# Fitting an antibody to a Roadblock/LAMTOR2 domain

How does a protein grip a surface that is part oily, part charged and part bare backbone? This site, on a Roadblock/LAMTOR2 domain-containing protein from Candidatus Poseidoniales, offers all three across its strands, loops and helices. Whatever covers its polar groups must compensate for the water they lose.

Target: MRANAYSPPTSPRNVIERLMRPLVSLDDVISLTVFEHDGFVIYQSENNSNHTAHQLGRWIELLSTVADTKNLTLVLENGHIILRKEKKFNVVLDLTRQANLGRARQTLEDCINELL

Starting antibody Fv: VH: QVQLVQSGAEVKKPGASVKVSCKASGYTSTNDFSHWVRQAPGQGLEWMGTISVNSGKTNYAQKFQGRVSMTRDTSTSTVYMELSSLRYEDTAVYYCARANDDHLIIYYGIPFGYLEYWGQGTLVTVSS VL: QSVLTQPASVSGSPGQSITISCTGTSSDVVDLNLVSWYQQHPGKAPKLMIYEVSMRPSGVSSRFSGSKSGNTASLTISGLQAEDEADYYCFSLAGPGDLVFGGGTKLTVL

Predicted structure:
């Protein structure tokens, strides 16, 4: 069995980038970061990196309160953050204040289901 | 699966207090907030407040500050709402409600959830 | 007096589509991005029909849809049926830690 992150001759970043394109292409998505449970970044969208190793550590701590395959949504003054916990990785999705949270969450779900 | 069962109907006199219970079963969520909503006869729904089952922290609607007290007993998975200094206009059906555990939302540091699970309601009648 | 305003009543005939509105007094006070809609038949507890503007819970008919434009959220019921006759409430945030229902709309199916 091939490891879940890799395709020959491409890196896991290339596979994840292709599968996440529908989400990253939404107008109200600021950035998307896929990272392992220890904070190792697997993929980060080209829009901008807002997450240092320190910030990812904070997201990991917060996700410890969330069961696998569940979402945690933060509604903040400057925008929204959707955190998604999976068995082998995590996702942090930064959204503008105007984003449709339900549609963004559904698009994320659809993208993750393509991986699985 | 998730079931919320409330205590039975009550008849109280003006000036008394009432305490309504709501026992949860089948609930295994990280969203541990229980809400209380009331509905006077022929009237709309009115949100009263929220209690965290785990911490006991409460957040009350301004209208009820000073008259409402929400508590919980984690050993029995039961939350309580007590309304004091009852008036005739407090005659209503009182509902407990809890959010779906798949959609935890933190709104400006305050947990929020959609009210997917509802108790059967408890009629409280305030009458002389 | 709710900060979420709904019409007191709406009516339609079987098979028609109807829309129920929920208007916030100000975008600074009400956050309709988190609006949810509840159906209540007489003597019954409310039932969640729509959450986060447009999302349907499992088991809710696709005849129910939600949308938002500006400070107004809308619940649309297509293919109206007699069983849809009920009261409908919007629910959302009215500032940090303050949750509010709209005044409710009675739907009559003629």
């Amino acid at each position: 069995m091939r490891a879940n992150a890799y395709s020959p001759p491409t890196s896991p970043r290339n596979v994840i980038e292709r599968l996440m394109r529908p989400l990253v292409s939404l107008d109200d998505v600021i950035s998307l970061t896929v990272f392992e449970h220890d904070g190792f970044v697997i993929y980060q969208s080209e829009n901008n990196s807002n997450h240092t190793a320190h910030q990812l550590g904070r997201w990991i701590e917060l996700l410890s309160t969330v069961a696998d395959t569940k979402n945690l949504t933060l509604v903040l003054e400057n925008g929204h953050i959707i955190l998604r916990k999976e068995k082998k990785f995590n996702v942090v999705l930064d959204l503008t204040r105007q984003a449709n949270l339900g549609r963004a969450r559904q698009t994320l779900e659809d993208c993750i289901n393509e991986l699985l | 699966q998730v079931q919320l069962v409330q205590s039975g109907a009550e008849v109280k006199k003006p000036g008394a207090s009432v305490k309504v219970s709501c026992k949860a079963s089948g609930y295994t969520s990280t969203n541990d907030f229980s809400h209380w909503v009331r509905q006077a006869p022929g009237q709309g729904l009115e949100w009263m407040g929220t209690i965290s089952v785990n911490s006991g922290k409460t957040n009350y609607a301004q209208k009820f500050q000073g008259r409402v007290s929400m508590t919980r007993d984690t050993s029995t998975s039961t939350v309580y709402m007590e309304l004091s200094s009852l008036r005739y206009e407090d005659t209503a059906v009182y509902y407990c409600a809890r959010a779906n555990d798949d959609h935890l939302i933190i709104y400006y540091g305050i947990p929020f959830g959609y009210l997917e699970y509802w108790g059967q309601g408890t009629l409280v009648t305030v009458s002389s | 007096q709710s900060v979420l305003t709904q019409p007191a009543s709406v009516s339609g005939s079987p098979g028609q589509s109807i829309t129920i509105s929920c208007t916030g007094t100000s975008s600074d006070v009400v956050d309709l991005n988190l609006v949810s809609w509840y159906q209540q038949h007489p003597g019954k507890a409310p039932k969640l029909m729509i959450y986060e503007v447009s999302m349907r819970p499992s088991g809710v008919s696709s005849r129910f849809s939600g949308s938002k434009s500006g400070n107004t959220a809308s619940l649309t019921i297509s293919g109206l049926q007699a069983e849809d006759e009920a009261d409908y409430y919007c629910f959302s945030l009215a500032g940090p830690g303050d949750l509010v229902f709209g005044g409710g709309t009675k739907l009559t199916v003629l």

Every structure and every effect on binding here is computed, and none is measured. H: and L: mark the antibody's heavy and light chains, each numbered sequentially, and unprefixed residues belong to the target.

At the start, CDR-H3 pairs its backbone with the target strand at Thr73 and Val75. In the light chain, L:Asp31 forms a salt bridge with Arg97, and L:Glu52 another with Arg105.

## H:Ile106Leu

Which is predicted to bind more tightly, the H:Ile106Leu mutant or the starting design? The mutant, which becomes the best design so far.

This CDR-H3 isoleucine packs against Leu74 while its backbone hydrogen-bonds to Thr73 and Val75. Leucine keeps all that and also reaches Leu72. Branching farther from the backbone, it may fit this oily surface better.

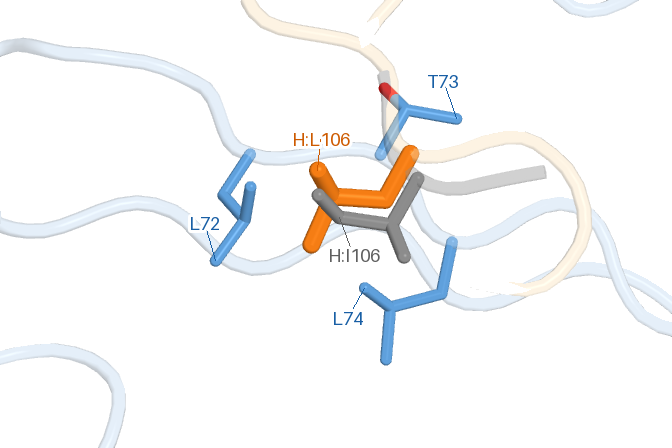
H:Ile106Leu beside Leu72, Thr73 and Leu74, with the old side chain gray, the new one orange and target residues blue. Here and below, any dashes link polar atoms that lie close in one sampled model; the discussion ignores those that don't recur across predictions.

## H:Asp102Ile/H:Leu106Ser/H:Tyr107His/H:Tyr108Phe

Do these CDR-H3 swaps weaken predicted binding? Yes, greatly, and we discard them.

No reliable pose emerges, so we know only the old contacts: H:Asp102 grazes Asn71, H:Leu106 covers Leu72 and Leu74, H:Tyr107 rests on Val75, and H:Tyr108 on Leu76 and Glu77. Smaller, more polar residues at H:106 and H:107 might undermine that packing, but no swap can be singled out.

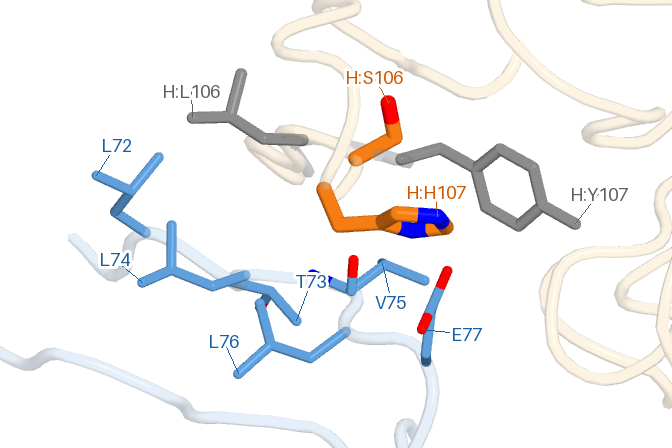
H:Leu106Ser and H:Tyr107His with target residues Leu72 through Glu77.

## H:Phe33Val/L:Asn33Leu

Can you tell whether this pair loosens or tightens the modelled grip? It tightens it, and both swaps carry forward.

In CDR-L1, the asparagine only brushes His80, Arg97 and Ala99, whereas leucine settles against Val75, His80 and Leu101. Neither residue at H:33, in CDR-H1, holds a steady contact, though nearby H:Thr30 now meets Thr69. Burying leucine on a largely nonpolar patch is a plausible explanation, but the heavy-chain swap may contribute.

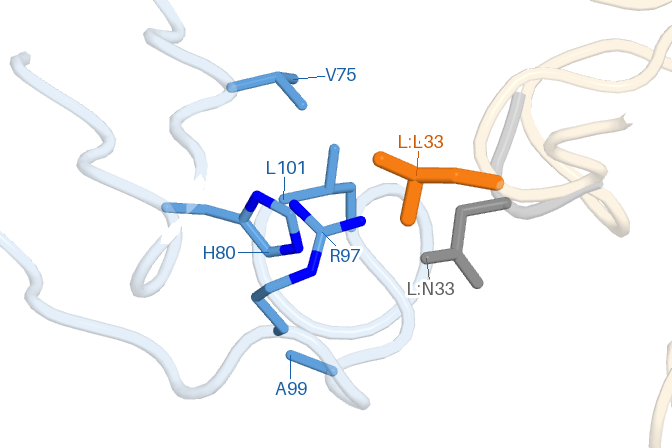
L:Asn33Leu with Val75, His80, Arg97, Ala99 and Leu101.

## L:Leu33Tyr

What, in brief, is the computed consequence of L:Leu33Tyr? Reduced binding, so leucine stays.

Tyrosine gives up Val75, His80 and Leu101 and lies against the loop residues Arg97 and Gln98. The ring is probably too bulky for the space leucine occupies, and its new contacts seem a poor substitute.

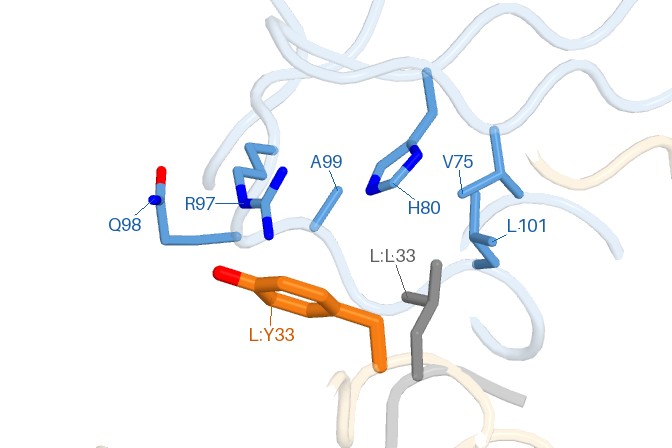
L:Leu33Tyr with Val75, His80, Arg97, Gln98 and Leu101.

## L:Leu33Asn/L:Met55Leu

What would you expect from L:Leu33Asn together with L:Met55Leu? Expect weaker binding, so neither is kept.

Asparagine hydrogen-bonds to His80 but lacks leucine's contacts with Val75 and Leu101. In CDR-L2, L:55 touches the helix at Gly102 with either side chain. Elsewhere, H:His103 gains a hydrogen bond to Thr73 and L:Leu34 meets Val75, while H:Thr30 leaves Asp68 and Thr69. Lost packing at L:33 may matter in this pose, though the swaps are not separated.

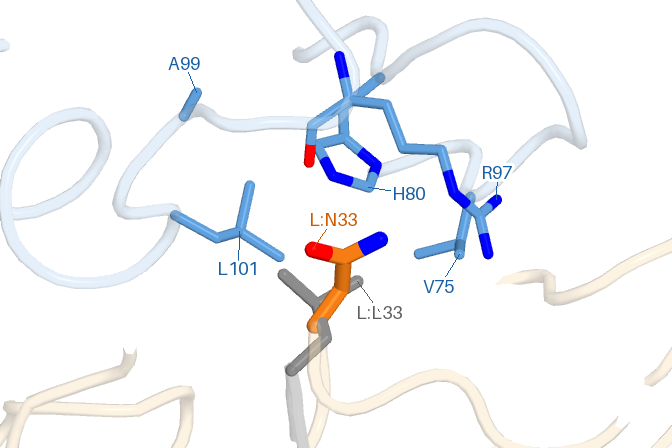
L:Leu33Asn with Val75, His80 and Leu101.

## L:Leu33Lys/L:Ser54Ala

Between this mutant and the best design so far, which should bind more tightly? The best design so far, by a wide predicted margin.

Of leucine's partners, lysine keeps only His80. The CDR-L2 swap removes a faint touch on Asn100. The salt bridge from L:Asp31 to Arg97 disappears, as do the H:Thr30 contacts. A positive charge between a nonpolar patch and Arg97 is the likelier culprit, though it is not tested alone.

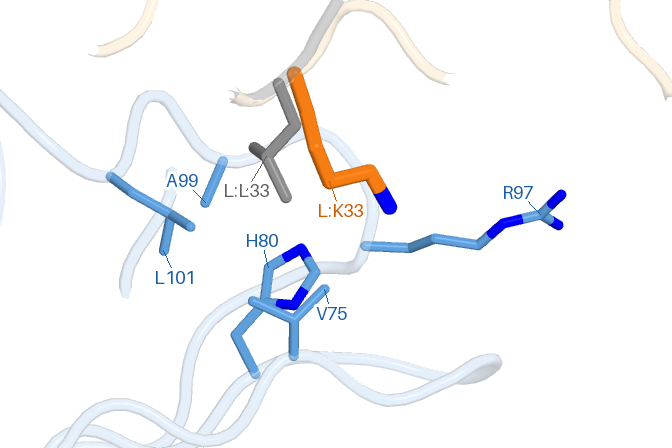
L:Leu33Lys with Val75, His80, Arg97 and Leu101.

## H:Leu106Ile/H:Tyr108Ala/H:Glu116Leu/L:Leu33Asn

Is this combination predicted to weaken binding? Yes, severely, and it is dropped.

Alanine at H:108 barely reaches Val75, losing tyrosine's backbone hydrogen bond there and its packing against Leu76 and Glu77. Asparagine at L:33 trades nonpolar packing for hydrogen bonds to His80 and the Arg97 backbone. Isoleucine at H:106 keeps leucine's contacts this time, and H:116 stays off the target. Several losses may be adding up.

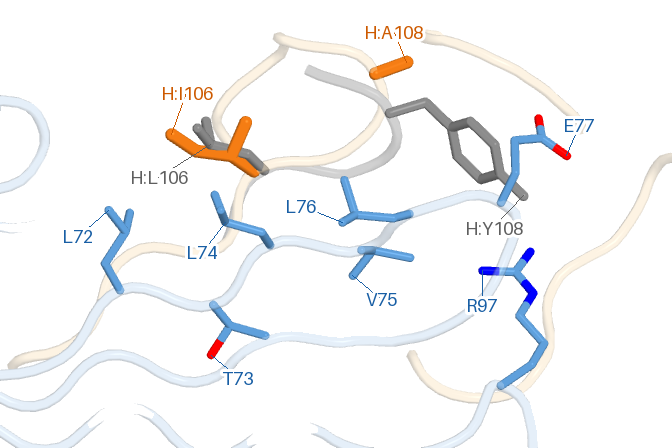
H:Leu106Ile and H:Tyr108Ala with Leu72 through Glu77, and Arg97.

## H:Asp101Pro

Would you say H:Asp101Pro weakens or strengthens the computed grip? Neither, and the best design so far stands.

This CDR-H3 aspartate has no steady partner. Proline, which restricts the backbone, merely skims Asp68 and Thr69, while H:Thr30 loses its hold on those same residues. The exchange looks about even.

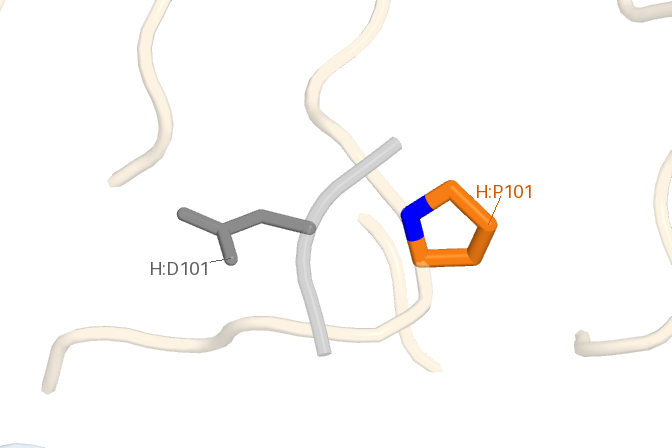
H:Asp101Pro, with the old binder laid onto the new pose and no target residue close enough to draw.

## H:Leu106Arg/L:Ser54Gly

How would you sum up this pair's predicted effect? Binding is reduced, and we keep neither swap.

Arginine preserves the backbone bonds to Thr73 and Val75 and the contact with Leu74, but loses Leu72. Glycine gives up serine's slight touch on Asn100. H:Asp102 gains a salt bridge to Lys70, while H:Thr30 lets go of the target. A charge probably suits these leucines poorly, although glycine could also play a part.

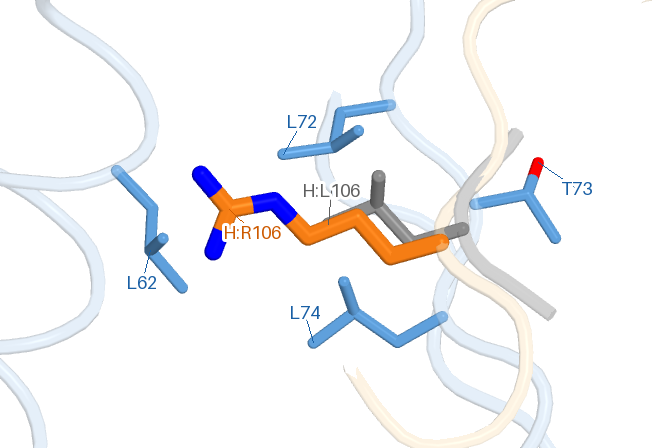
H:Leu106Arg with Leu62, Leu72, Thr73 and Leu74.

## H:His103Asp/H:Leu104Tyr

What should we expect if these CDR-H3 neighbors change together? Roughly unchanged binding in the model, so nothing carries forward.

Histidine rests against Asn71 and Arg105; aspartate leaves Asn71 but forms a salt bridge with Arg105. Tyrosine keeps leucine's contact with Leu72 and backbone bond to Thr73, but loses Val66 and the backbone bond to Asn71. Gains and losses may cancel.

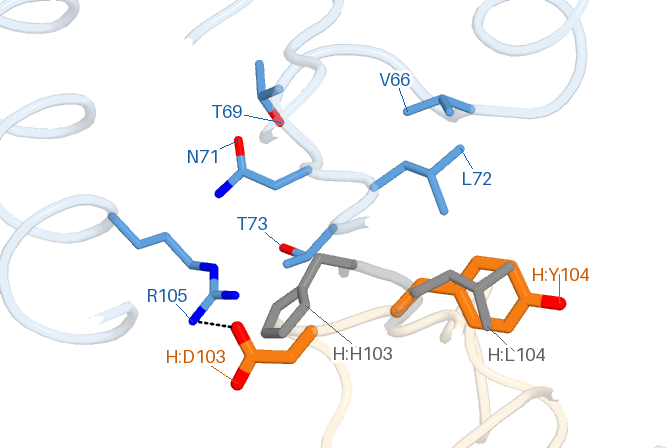
H:His103Asp and H:Leu104Tyr with Val66, Asn71, Leu72, Thr73 and Arg105.

## H:Val53Phe/H:Asp101Pro/H:Tyr108Leu/L:Leu33Asn

Which has the tighter predicted hold, this mutant or the best design so far? The mutant, and all its swaps carry forward.

The pose shifts. L:Asn33 gives up leucine's contact with Val75 but packs against His80 and Leu101, hydrogen-bonding to His80 and to the backbone of Arg97, Ala99 and Leu101. Previously unengaged, H:101 now bonds through its backbone to Thr69, and H:Asp102 does likewise to Asn71. L:Ser27 bonds to Arg97, and L:Asp31 exchanges its salt bridge for a hydrogen bond to His80.

Meanwhile, H:108 loses its contacts with Val75, Leu76 and Glu77, H:Thr30 disengages, and H:53 in CDR-H2 remains off the target. Asparagine appears in weaker mutants earlier and proline alone is neutral, so the gain probably depends on the combination and its new pose.

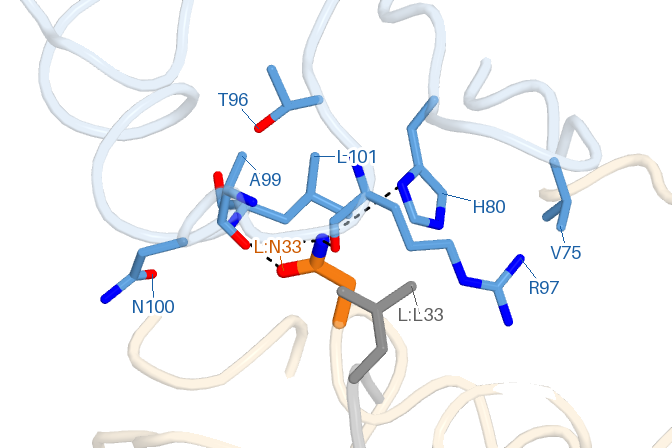
L:Leu33Asn with His80, Arg97, Ala99 and Leu101.

## H:Pro111Leu

Does H:Pro111Leu weaken binding in the model? No, it strengthens it, and this mutant becomes the best design so far.

This CDR-H3 proline has no steady contact, and leucine only grazes Val66 and Leu72. H:Leu104 actually loses its packing on both, and H:Leu106 loses Leu72. The contacts do not explain the gain; perhaps replacing proline lets the loop relax.

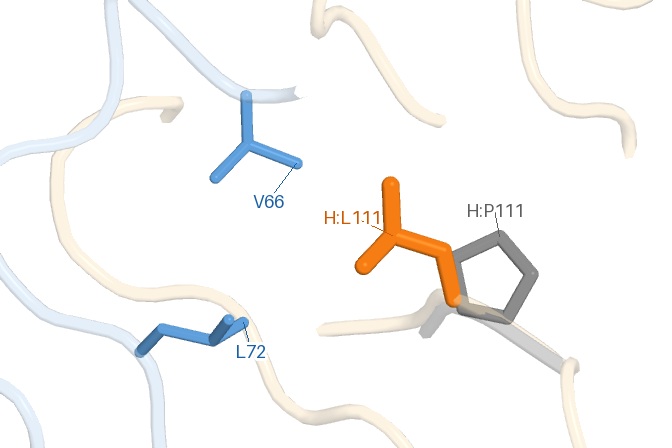
H:Pro111Leu with Val66 and Leu72.

## L:Met55Lys

Can you judge whether L:Met55Lys loosens or tightens the predicted grip? It loosens it sharply, so methionine stays.

Methionine lies along the helix at Gly102, Arg105 and Gln106. Lysine still touches Gly102 and Arg105 and hydrogen-bonds to Gln106, while L:Asn33 picks up a bond to the Arg97 backbone. Repulsion from Arg105, or the cost of partly burying a charge, probably outweighs those bonds.

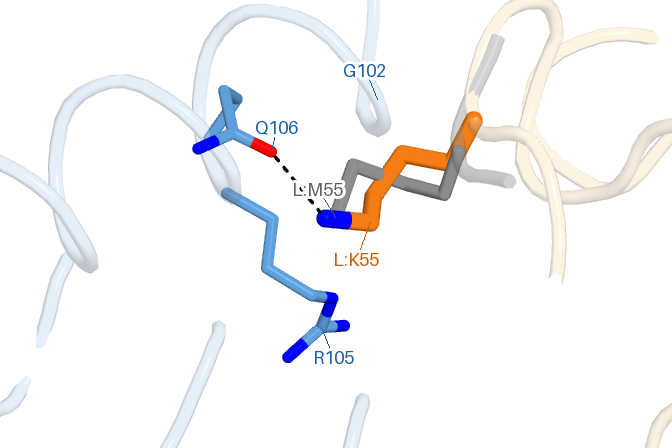
L:Met55Lys with Gly102, Arg105 and Gln106.

## H:Leu104Lys/L:Glu52Ala

What is the computed upshot of this pair? Greatly reduced binding, and both swaps are discarded.

Lysine keeps leucine's contact with Thr69 and backbone bonds to Asn71 and Thr73, and adds packing and a hydrogen bond at Ala67. In CDR-L2, alanine retains glutamate's contact with Leu101 and backbone bond to Gly102, but loses Arg105 and its salt bridge. That loss is the natural suspect, though lysine is not cleared.

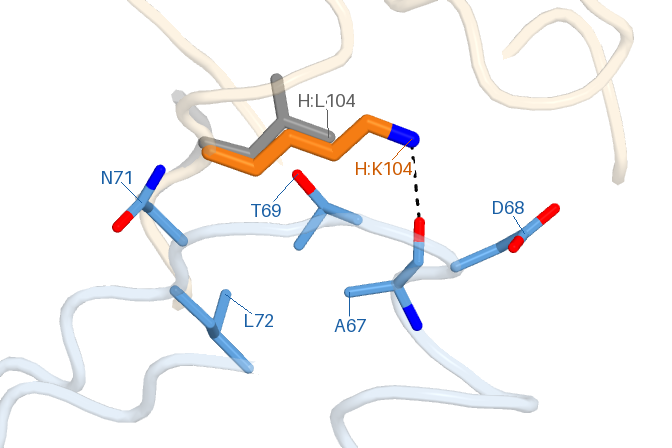
H:Leu104Lys with Ala67, Asp68, Thr69, Asn71 and Leu72.

## L:Ser27Ile

What would you expect of L:Ser27Ile? Expect about the same binding, so serine stays.

This CDR-L1 position hydrogen-bonds to Arg97 through its backbone, which isoleucine does too. The side chain apparently matters little, and a new contact between H:Leu111 and Val66 brings no evident benefit.

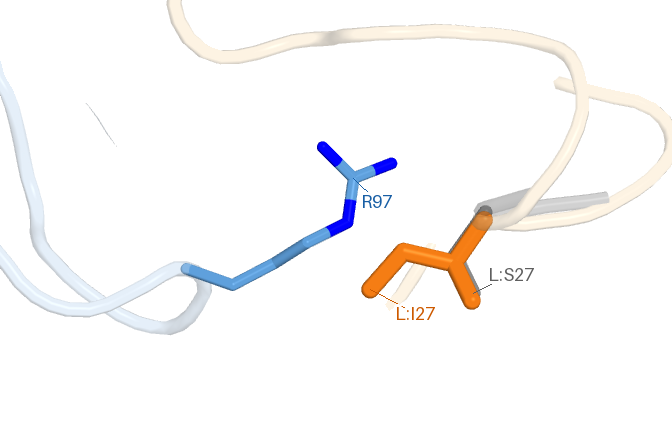
L:Ser27Ile with Arg97.

## H:Thr30Arg/H:Leu104Tyr

Which is modelled to bind more tightly, this mutant or the best design so far? Neither; they look equivalent, and the swaps are not adopted.

In CDR-H1, threonine brushes Asp68, and arginine only brushes Asp68 and Ser64. Tyrosine repeats leucine's contact with Thr69 and backbone bonds to Asn71 and Thr73, suggesting that H:104 works largely through its backbone. New hydrogen bonds from H:Asp102 and H:His103 to Thr69, and from H:His103 to Arg105, yield no net gain.

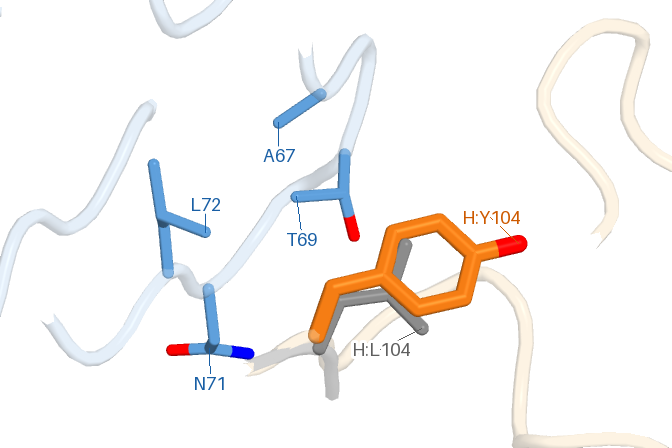
H:Leu104Tyr with Ala67, Thr69, Asn71 and Leu72.

## What does this target want?

The best design overall carries H:Phe33Val/H:Val53Phe/H:Asp101Pro/H:Ile106Leu/H:Tyr108Leu/H:Pro111Leu, with its light chain back at the starting sequence. It is predicted to bind far better than the start, through a confidently modelled interface.

Final design: VH: QVQLVQSGAEVKKPGASVKVSCKASGYTSTNDVSHWVRQAPGQGLEWMGTISFNSGKTNYAQKFQGRVSMTRDTSTSTVYMELSSLRYEDTAVYYCARANPDHLILYLGILFGYLEYWGQGTLVTVSS VL: QSVLTQPASVSGSPGQSITISCTGTSSDVVDLNLVSWYQQHPGKAPKLMIYEVSMRPSGVSSRFSGSKSGNTASLTISGLQAEDEADYYCFSLAGPGDLVFGGGTKLTVL

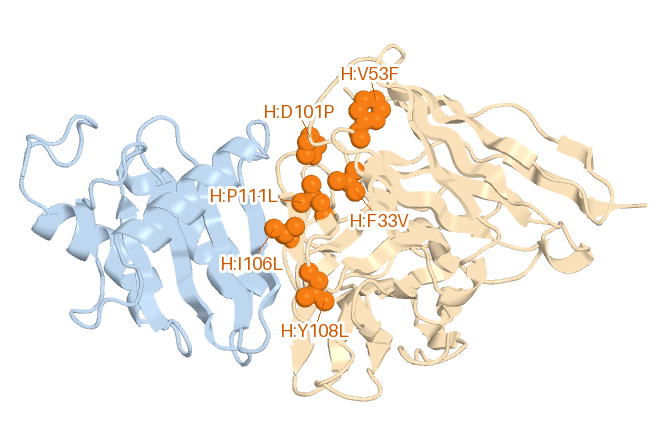
The whole final complex, with the target pale blue, the binder pale orange and side chains that differ from the start as orange spheres.

The predictions favor a CDR-H3 whose backbone, at H:102, H:104 and H:106, pairs with Asn71, Thr73 and Val75. They favor leucine at H:106, finally against Leu62 and Leu74, and at H:111, while H:Tyr107 covers Val75. H:104 appears to accept leucine or tyrosine.

Along the helix, they favor an acid at L:52 facing Arg105 and an uncharged side chain, here methionine, at L:55. The preference at L:33 seems to follow the pose: leucine for packing in the earlier one, asparagine for bonding to the Ala99 and Leu101 backbone in the later one.

They discourage lysine at L:55 and tyrosine at L:33. Less certainly, since these swaps come with others, they discourage positive charge at L:33 or H:106, removing the acid at L:52, and changing H:106 and H:107 to smaller polar residues.